The target was the formate dehydrogenase F4B subunit from Alphaproteobacteria.

Target sequence: MSEKAPEIDRFLALVAAAQAGDGRLTTIQAGLLVAAELGIAHDSRSFARRLGIAHSLVLRELNALTERNGVIEIVKRDPKTMRMHYTLPPASRRKHGRQSASH

Starting nanobody, numbered sequentially along the chain: DVQLVESGGGLVQAGGSLRLSCAASGFTEGFGYMYWGRQAPGKGREWVSGINVRDGSTYYASSVKGRFTISRDNAKNTLYLQMNNLKPEDTALYYCATFRLSSSPSSRPGRYWGQGTQVTVSS

A model of the two together, with the target as the first chain:
Amino acid sequence: MSEKAPEIDRFLALVAAAQAGDGRLTTIQAGLLVAAELGIAHDSRSFARRLGIAHSLVLRELNALTERNGVIEIVKRDPKTMRMHYTLPPASRRKHGRQSASH
Amino acid sequence: DVQLVESGGGLVQAGGSLRLSCAASGFTEGFGYMYWGRQAPGKGREWVSGINVRDGSTYYASSVKGRFTISRDNAKNTLYLQMNNLKPEDTALYYCATFRLSSSPSSRPGRYWGQGTQVTVSS
């Protein structure tokens, strides 16, 4: 049997670990990165819904994160919903990256 | 200090119903999601149902969808779980929980849960 639902305990521990590796991340920004790495969410609206965070706050945090080179990449924006689709850059291009479990 | 106190558990026959309550106190701003989890004897914690306190959207594990209903009284900071058509496999310690994420780099994720209330479903 496989389960796709994330474990909240594991998610929060990974958020804390991401912040330990990059002290400039807010917990929301670290959450965006961890959710993408785990395959839980790859867009702002899905993340906001799963975590109970206002979509406008997620958009502000994601936009702030895109101002840093090599941390996150925006794939597209939906002009009607304001949804931003994003992905993690490959581990070879991350500025503060360690080994990544992505791929 | 954030405190969560569950109540409403008990012994019920299969097919029966229970309503759980979670009284919350000590809340500050920044809590956007509340949920119920459960832990059966000898098993790990399982997420059951959650609610986005900002827009009222509700979410359910597939094992309880259609039988359980989560709701919240915003004025009283009380979370509820209405459990219908209970089955023996629903037997567990049920706890309510929340967490806090923020836009401050100096904050760490906060995690809060109560001691739980026992639900036992007999055949």

Nothing was measured at the bench, and every structure and effect on binding described here was computed.

Once proline was introduced in place of the binder's Gly32, the predicted interaction with the target weakened. This CDR1 glycine had only grazed target Gly52, and the mutant could not be placed on the target with confidence. So slight a contact explained little, but proline restricts the backbone far more than glycine does and may have distorted the loop. The starting design remained the template, the best design so far and the parent of the next mutant.

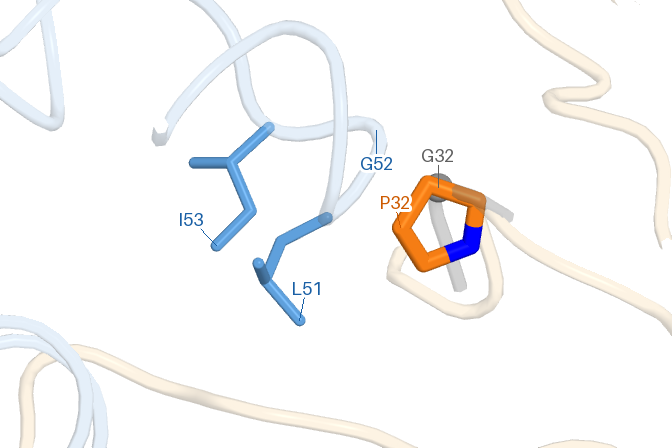
Proline (new side chain, orange) in place of Gly32 (old residue, gray), with target Leu51, Gly52 and Ile53 in blue. Throughout, dashed lines are the polar contacts of just the one model drawn; the text follows the consensus of the predictions, so the two can differ.

The mutant with methionine in place of Arg111 was evaluated, and the computed verdict was strongly detrimental. In the template, this CDR3 arginine formed a salt bridge with target Asp9 and lay against target Leu12, both in a helix. Methionine offered a long, flexible chain without the charge, and no reliable complex emerged. Nonpolar length alone was apparently not enough here.

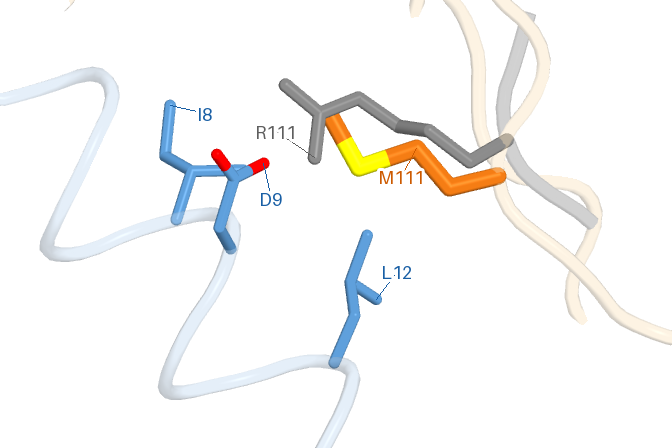
Methionine in place of Arg111, beside target Ile8, Asp9 and Leu12.

With phenylalanine in place of Pro105 on the binder, predicted affinity roughly matched that of the template. The CDR3 proline rested on Thr26 in a target loop, whereas the larger aromatic ring also reached target Arg24 and Leu25. The wider footprint brought no evident benefit, and proline was retained.

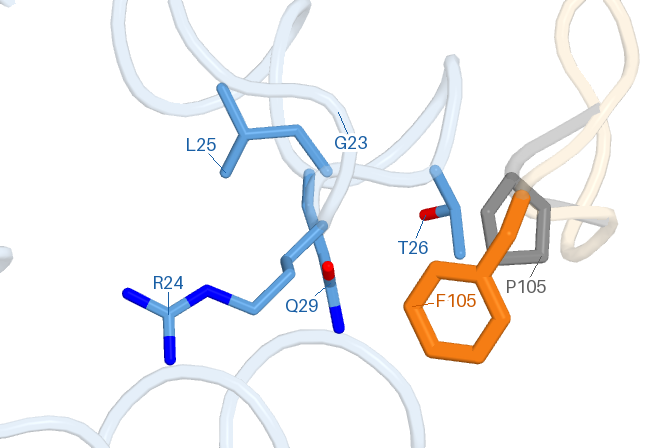
Phenylalanine in place of Pro105, near target Arg24, Leu25 and Thr26.

When threonine was put in place of Asn52, the modelled interaction weakened. The asparagine, in CDR2, had made only a glancing contact with target Gly52, yet the mutant had no dependable binding orientation. That contact did not account for the loss, although a branch at the β-carbon might have fitted the site poorly.

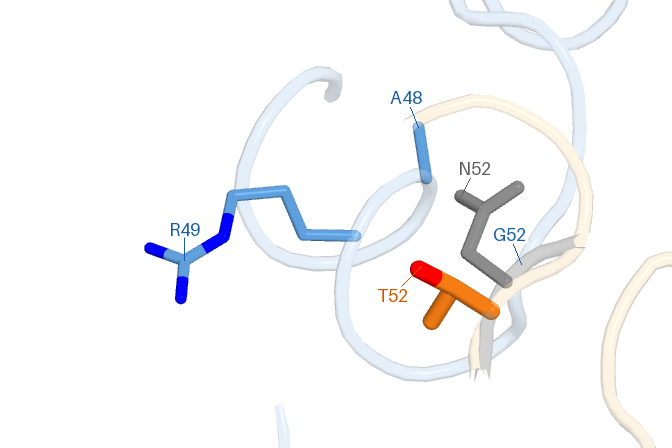
Threonine in place of binder Asn52, with target Ala48, Arg49 and Gly52.

Leucine in place of Ser104 was judged inconsequential for predicted binding. This CDR3 serine brushed target Thr26 and Thr27, and leucine merely brushed Thr26, so the added nonpolar bulk seemed to find no pocket to fill. Elsewhere, binder Tyr33 came to rest against target Lys4, without any net advantage. The mutation was not carried forward.

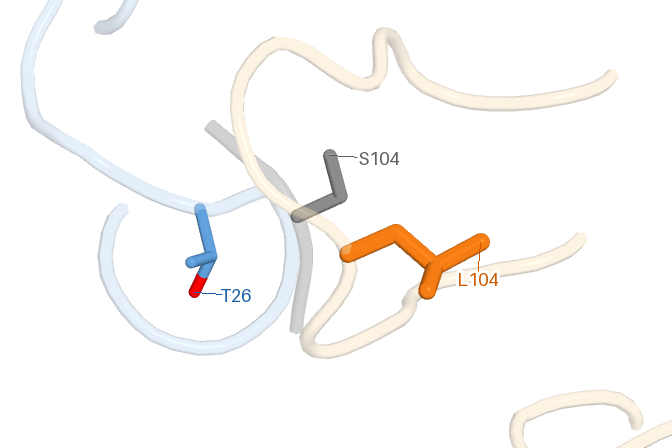
Leucine in place of Ser104, next to target Thr26.

For the binder with aspartate in place of Asn52, predicted affinity fell far below that of the template. Where asparagine had lightly touched target Gly52, the mutant gave no trustworthy complex to inspect. Aspartate has nearly the shape of asparagine but exchanges a hydrogen-bond donor for a negative charge. Taken with the threonine result, this suggested that the neutral amide itself mattered.

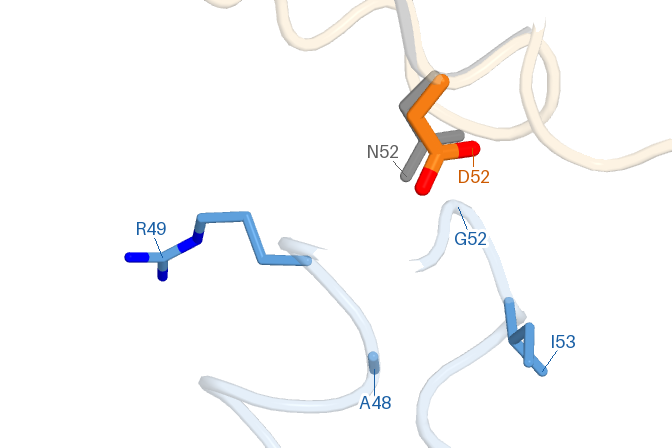
Aspartate in place of binder Asn52, laid onto the template's pose, with target Ala48, Arg49, Gly52 and Ile53.

Once leucine stood in place of Arg111, the computed interaction weakened sharply. Leucine might in principle have packed against target Leu12 as the arginine did, but it could not pair with target Asp9, and the mutant's position on the target was uncertain. As with methionine, a purely hydrophobic side chain appeared to be a poor substitute beside an acidic residue.

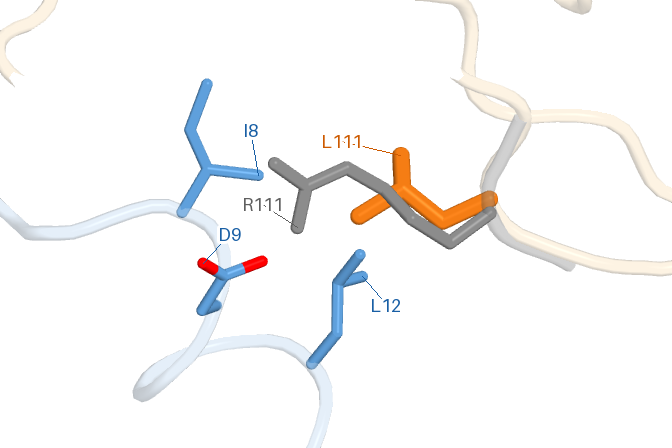
Leucine in place of Arg111, superimposed on the template's pose, with target Ile8, Asp9 and Leu12.

The mutant with isoleucine in place of Tyr33 was assessed, and the predicted effect was beneficial. The CDR1 tyrosine had scarcely reached target Leu51, whereas isoleucine packed against it. A compact aliphatic side chain probably suited this hydrophobic spot better than a long ring with a polar tip. In CDR3, binder Ser103 also exchanged its packing contact with target Glu61 for a hydrogen bond. This mutant became the template.

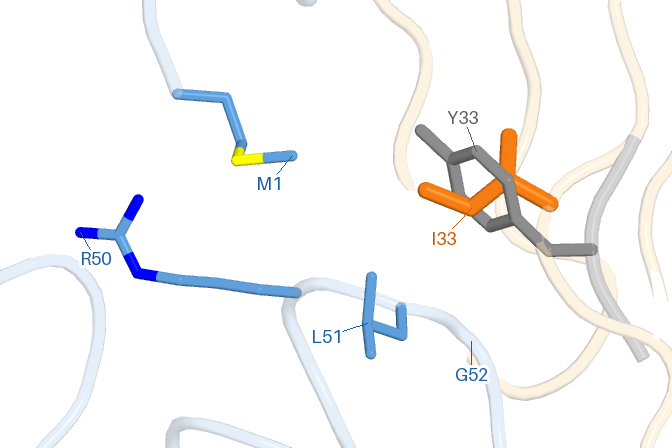
Isoleucine in place of Tyr33, with target Met1, Arg50, Leu51 and Gly52.

With threonine in place of Arg111, expected affinity decreased relative to the new template. Here the arginine lay against target Leu12 but showed no salt bridge, and the shorter threonine hardly reached either Leu12 or Asp9. Binder Ser103 also slipped from its hydrogen bond with target Glu61 back to simple packing. Methionine, leucine and threonine together suggested that arginine's value lay in combining reach with a charged tip, and it was kept.

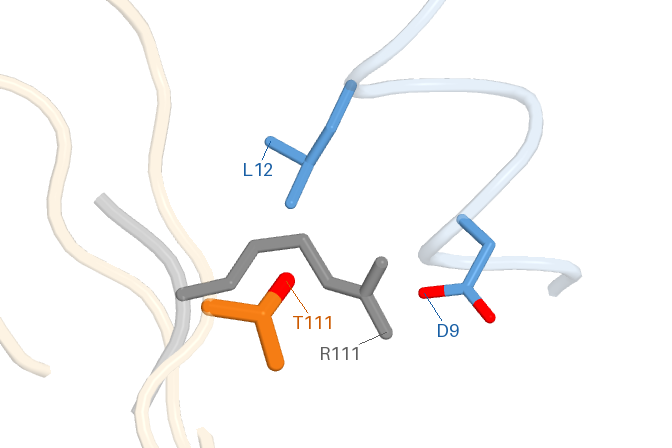
Threonine in place of Arg111, facing target Asp9 and Leu12.

When leucine was introduced in place of Ser102, the predicted interaction became much weaker. The backbone of this CDR3 serine was hydrogen-bonded to the backbone of target Thr27 and Ile28, with further hydrogen bonding to Thr27. The mutant yielded no convincing bound arrangement. Backbone pairing requires the chains to approach closely, and a bulky leucine plausibly prevented that approach.

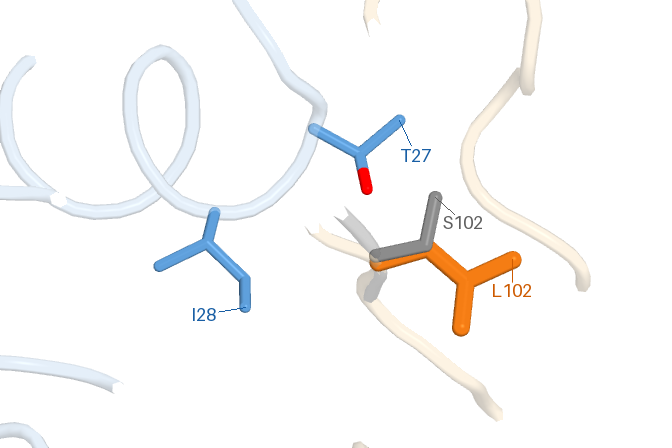
Leucine in place of Ser102, alongside target Thr27 and Ile28.

For valine in place of Pro109, the computed verdict was beneficial. In the template, this CDR3 proline contacted target Leu12, Val15, Ala16 and Thr27, a largely nonpolar helical surface. Valine packed against only Val15 and Thr27, and binder Ser103 traded its hydrogen bond with target Glu61 for packing. The contacts alone did not explain the gain, which may have come from a better nonpolar fit or a less constrained backbone. Val109 joined Ile33 in the template.

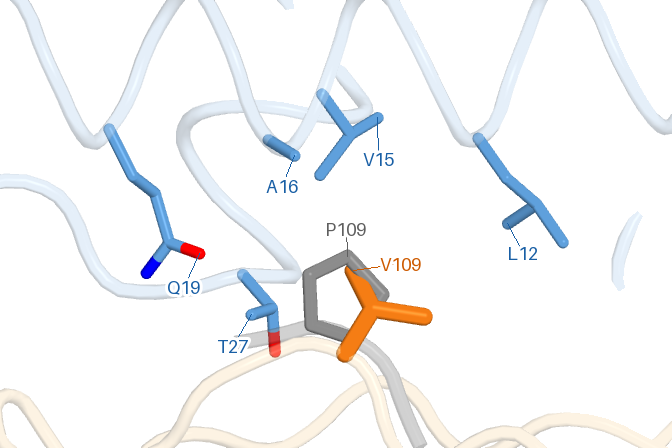
Valine in place of Pro109, among target Leu12, Val15, Ala16, Gln19 and Thr27.

With glutamate in place of Ser107 on the binder, predicted affinity rose above that of the template. Both residues made a backbone hydrogen bond to target Gln19, and in the mutant nearby binder Pro105 made one to Gln19 as well. Because the glutamate side chain gained no contact of its own, the benefit was probably indirect, perhaps through the conformation of CDR3. The template now carried Ile33, Glu107 and Val109.

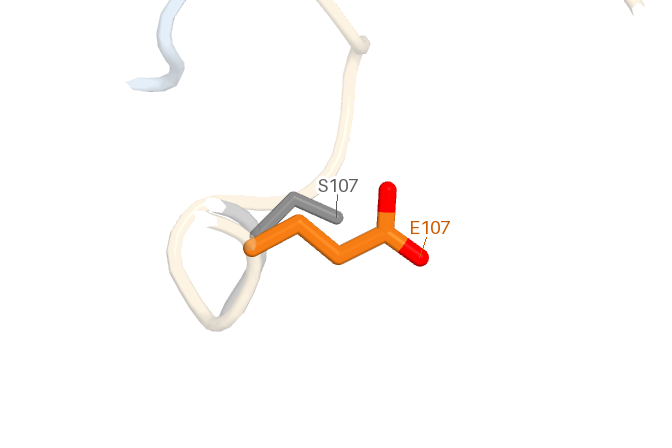
Glutamate in place of Ser107, with no target residue near enough to be drawn.

Once tyrosine was put in place of Pro105, the modelled interaction weakened. Like phenylalanine before it, tyrosine spread across target Arg24, Leu25 and Thr26. However, the backbone hydrogen bond from position 105 to target Gln19 disappeared, as did the contact of binder framework residue Trp47 with target Ile8. The earlier template had no such hydrogen bond to lose, which might explain why an aromatic ring was tolerated then. Proline stayed.

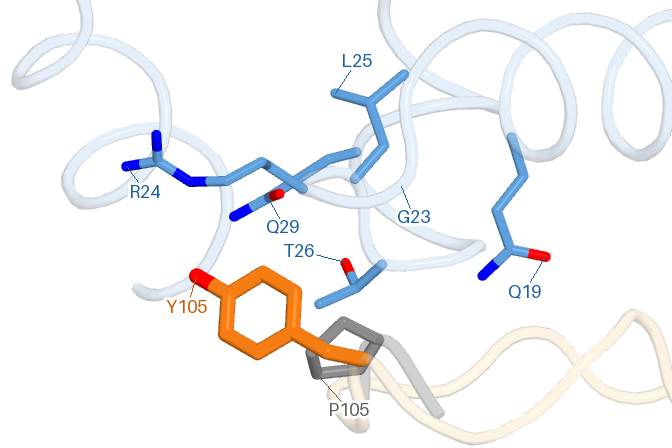
Tyrosine in place of Pro105, near target Gln19, Arg24, Leu25 and Thr26.

The mutant with tyrosine in place of Arg54 was evaluated, and the predicted effect was detrimental. At this CDR2 position, both side chains lay against target loop residues Gly52, Ile53 and Ala54, so the contacts offered no explanation. Arginine, whose flexibility or charge may have suited the loop better than a rigid ring, was retained.

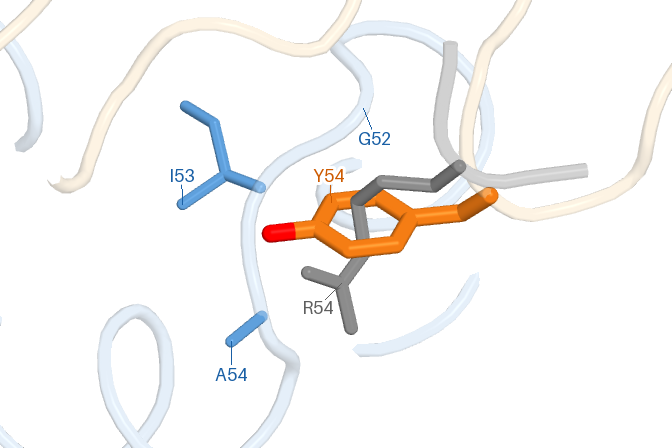
Tyrosine in place of binder Arg54, with target Gly52, Ile53 and Ala54.

For the binder with threonine in place of Val109, computed affinity decreased relative to the template. Valine by now touched target Leu12, Val15 and Thr27, and threonine lost the contact with Thr27. Binder Pro105 also lost its hydrogen bond to target Gln19, and a restored salt bridge between binder Arg111 and target Asp9 did not compensate. Threonine resembles valine with a hydroxyl replacing a methyl group, so the comparison pointed to a preference for a nonpolar side chain.

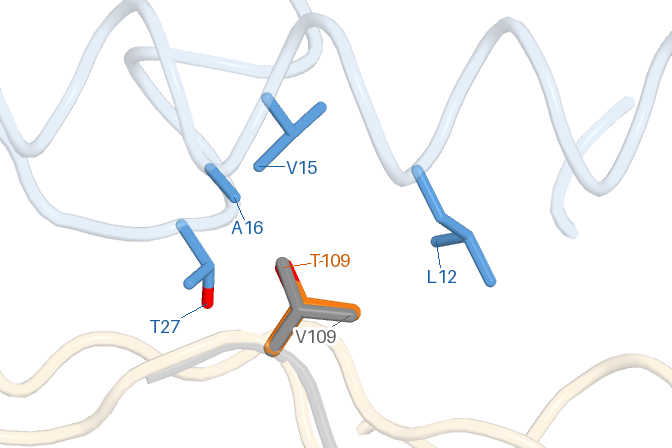
Threonine in place of Val109, among target Leu12, Val15, Ala16 and Thr27.

When asparagine was introduced in place of Glu29, the predicted interaction persisted essentially unaltered. The CDR1 glutamate had leaned on target Leu57, whereas asparagine made no consistent contact with the target. That contact therefore seemed to contribute little, and the template was left as it was.

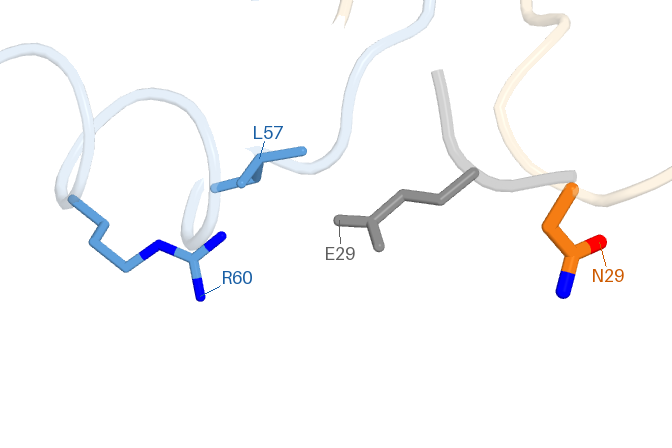
Asparagine in place of Glu29, with target Leu57 and Arg60.

The best design of the series carried isoleucine in place of Tyr33, glutamate in place of Ser107 and valine in place of Pro109. It ranked far above the starting design in predicted binding, and its interface was modelled with confidence.

Final sequence: DVQLVESGGGLVQAGGSLRLSCAASGFTEGFGIMYWGRQAPGKGREWVSGINVRDGSTYYASSVKGRFTISRDNAKNTLYLQMNNLKPEDTALYYCATFRLSSSPSERVGRYWGQGTQVTVSS

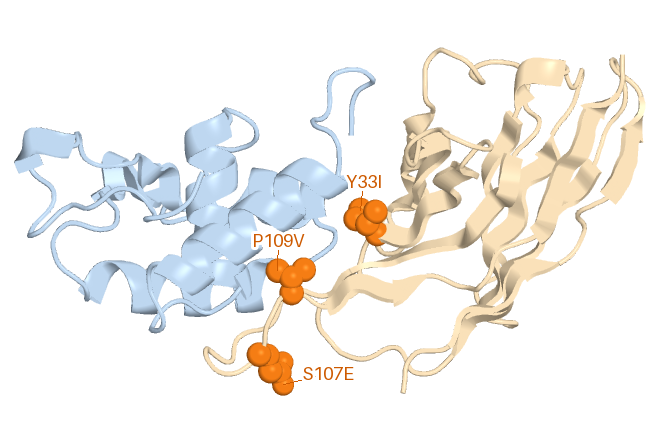
The whole final complex, with the target in pale blue, the binder in pale orange and the side chains that differ from the start as orange spheres.

Overall, the predictions favored a binder whose CDR3 paired with the target's backbone and covered the nonpolar surface around it. Binder Ser102 supplied the pairing with target Thr27 and Ile28, and the position appeared to need a small side chain. Binder Val109 covered target Leu12, Val15 and Thr27, while Ile33 in CDR1 met target Leu51, and branched aliphatic residues fared best among those tried at both sites. Further packing came from binder Tyr35 and Trp47 on target Ile8, binder Phe99 on target Ile8, Leu12 and Leu51, and binder Leu101 on target Thr27, Ile28 and Ile53, although these positions were never varied.

Among the binder's polar residues, the predictions favored arginine at 111 and 54 and asparagine at 52, which in the final complex hydrogen-bonded to the backbone of target Arg49. They also favored Glu107 alongside Pro105, with both backbones engaging target Gln19. The largest predicted penalties came from leucine at 102, aspartate at 52 and hydrophobic replacements for Arg111. Proline at 32, tyrosine at 54 or 105, and threonine at 52, 109 or 111 were also disfavored, and added bulk at 104 or 105 brought no predicted gain even when it touched more of the target.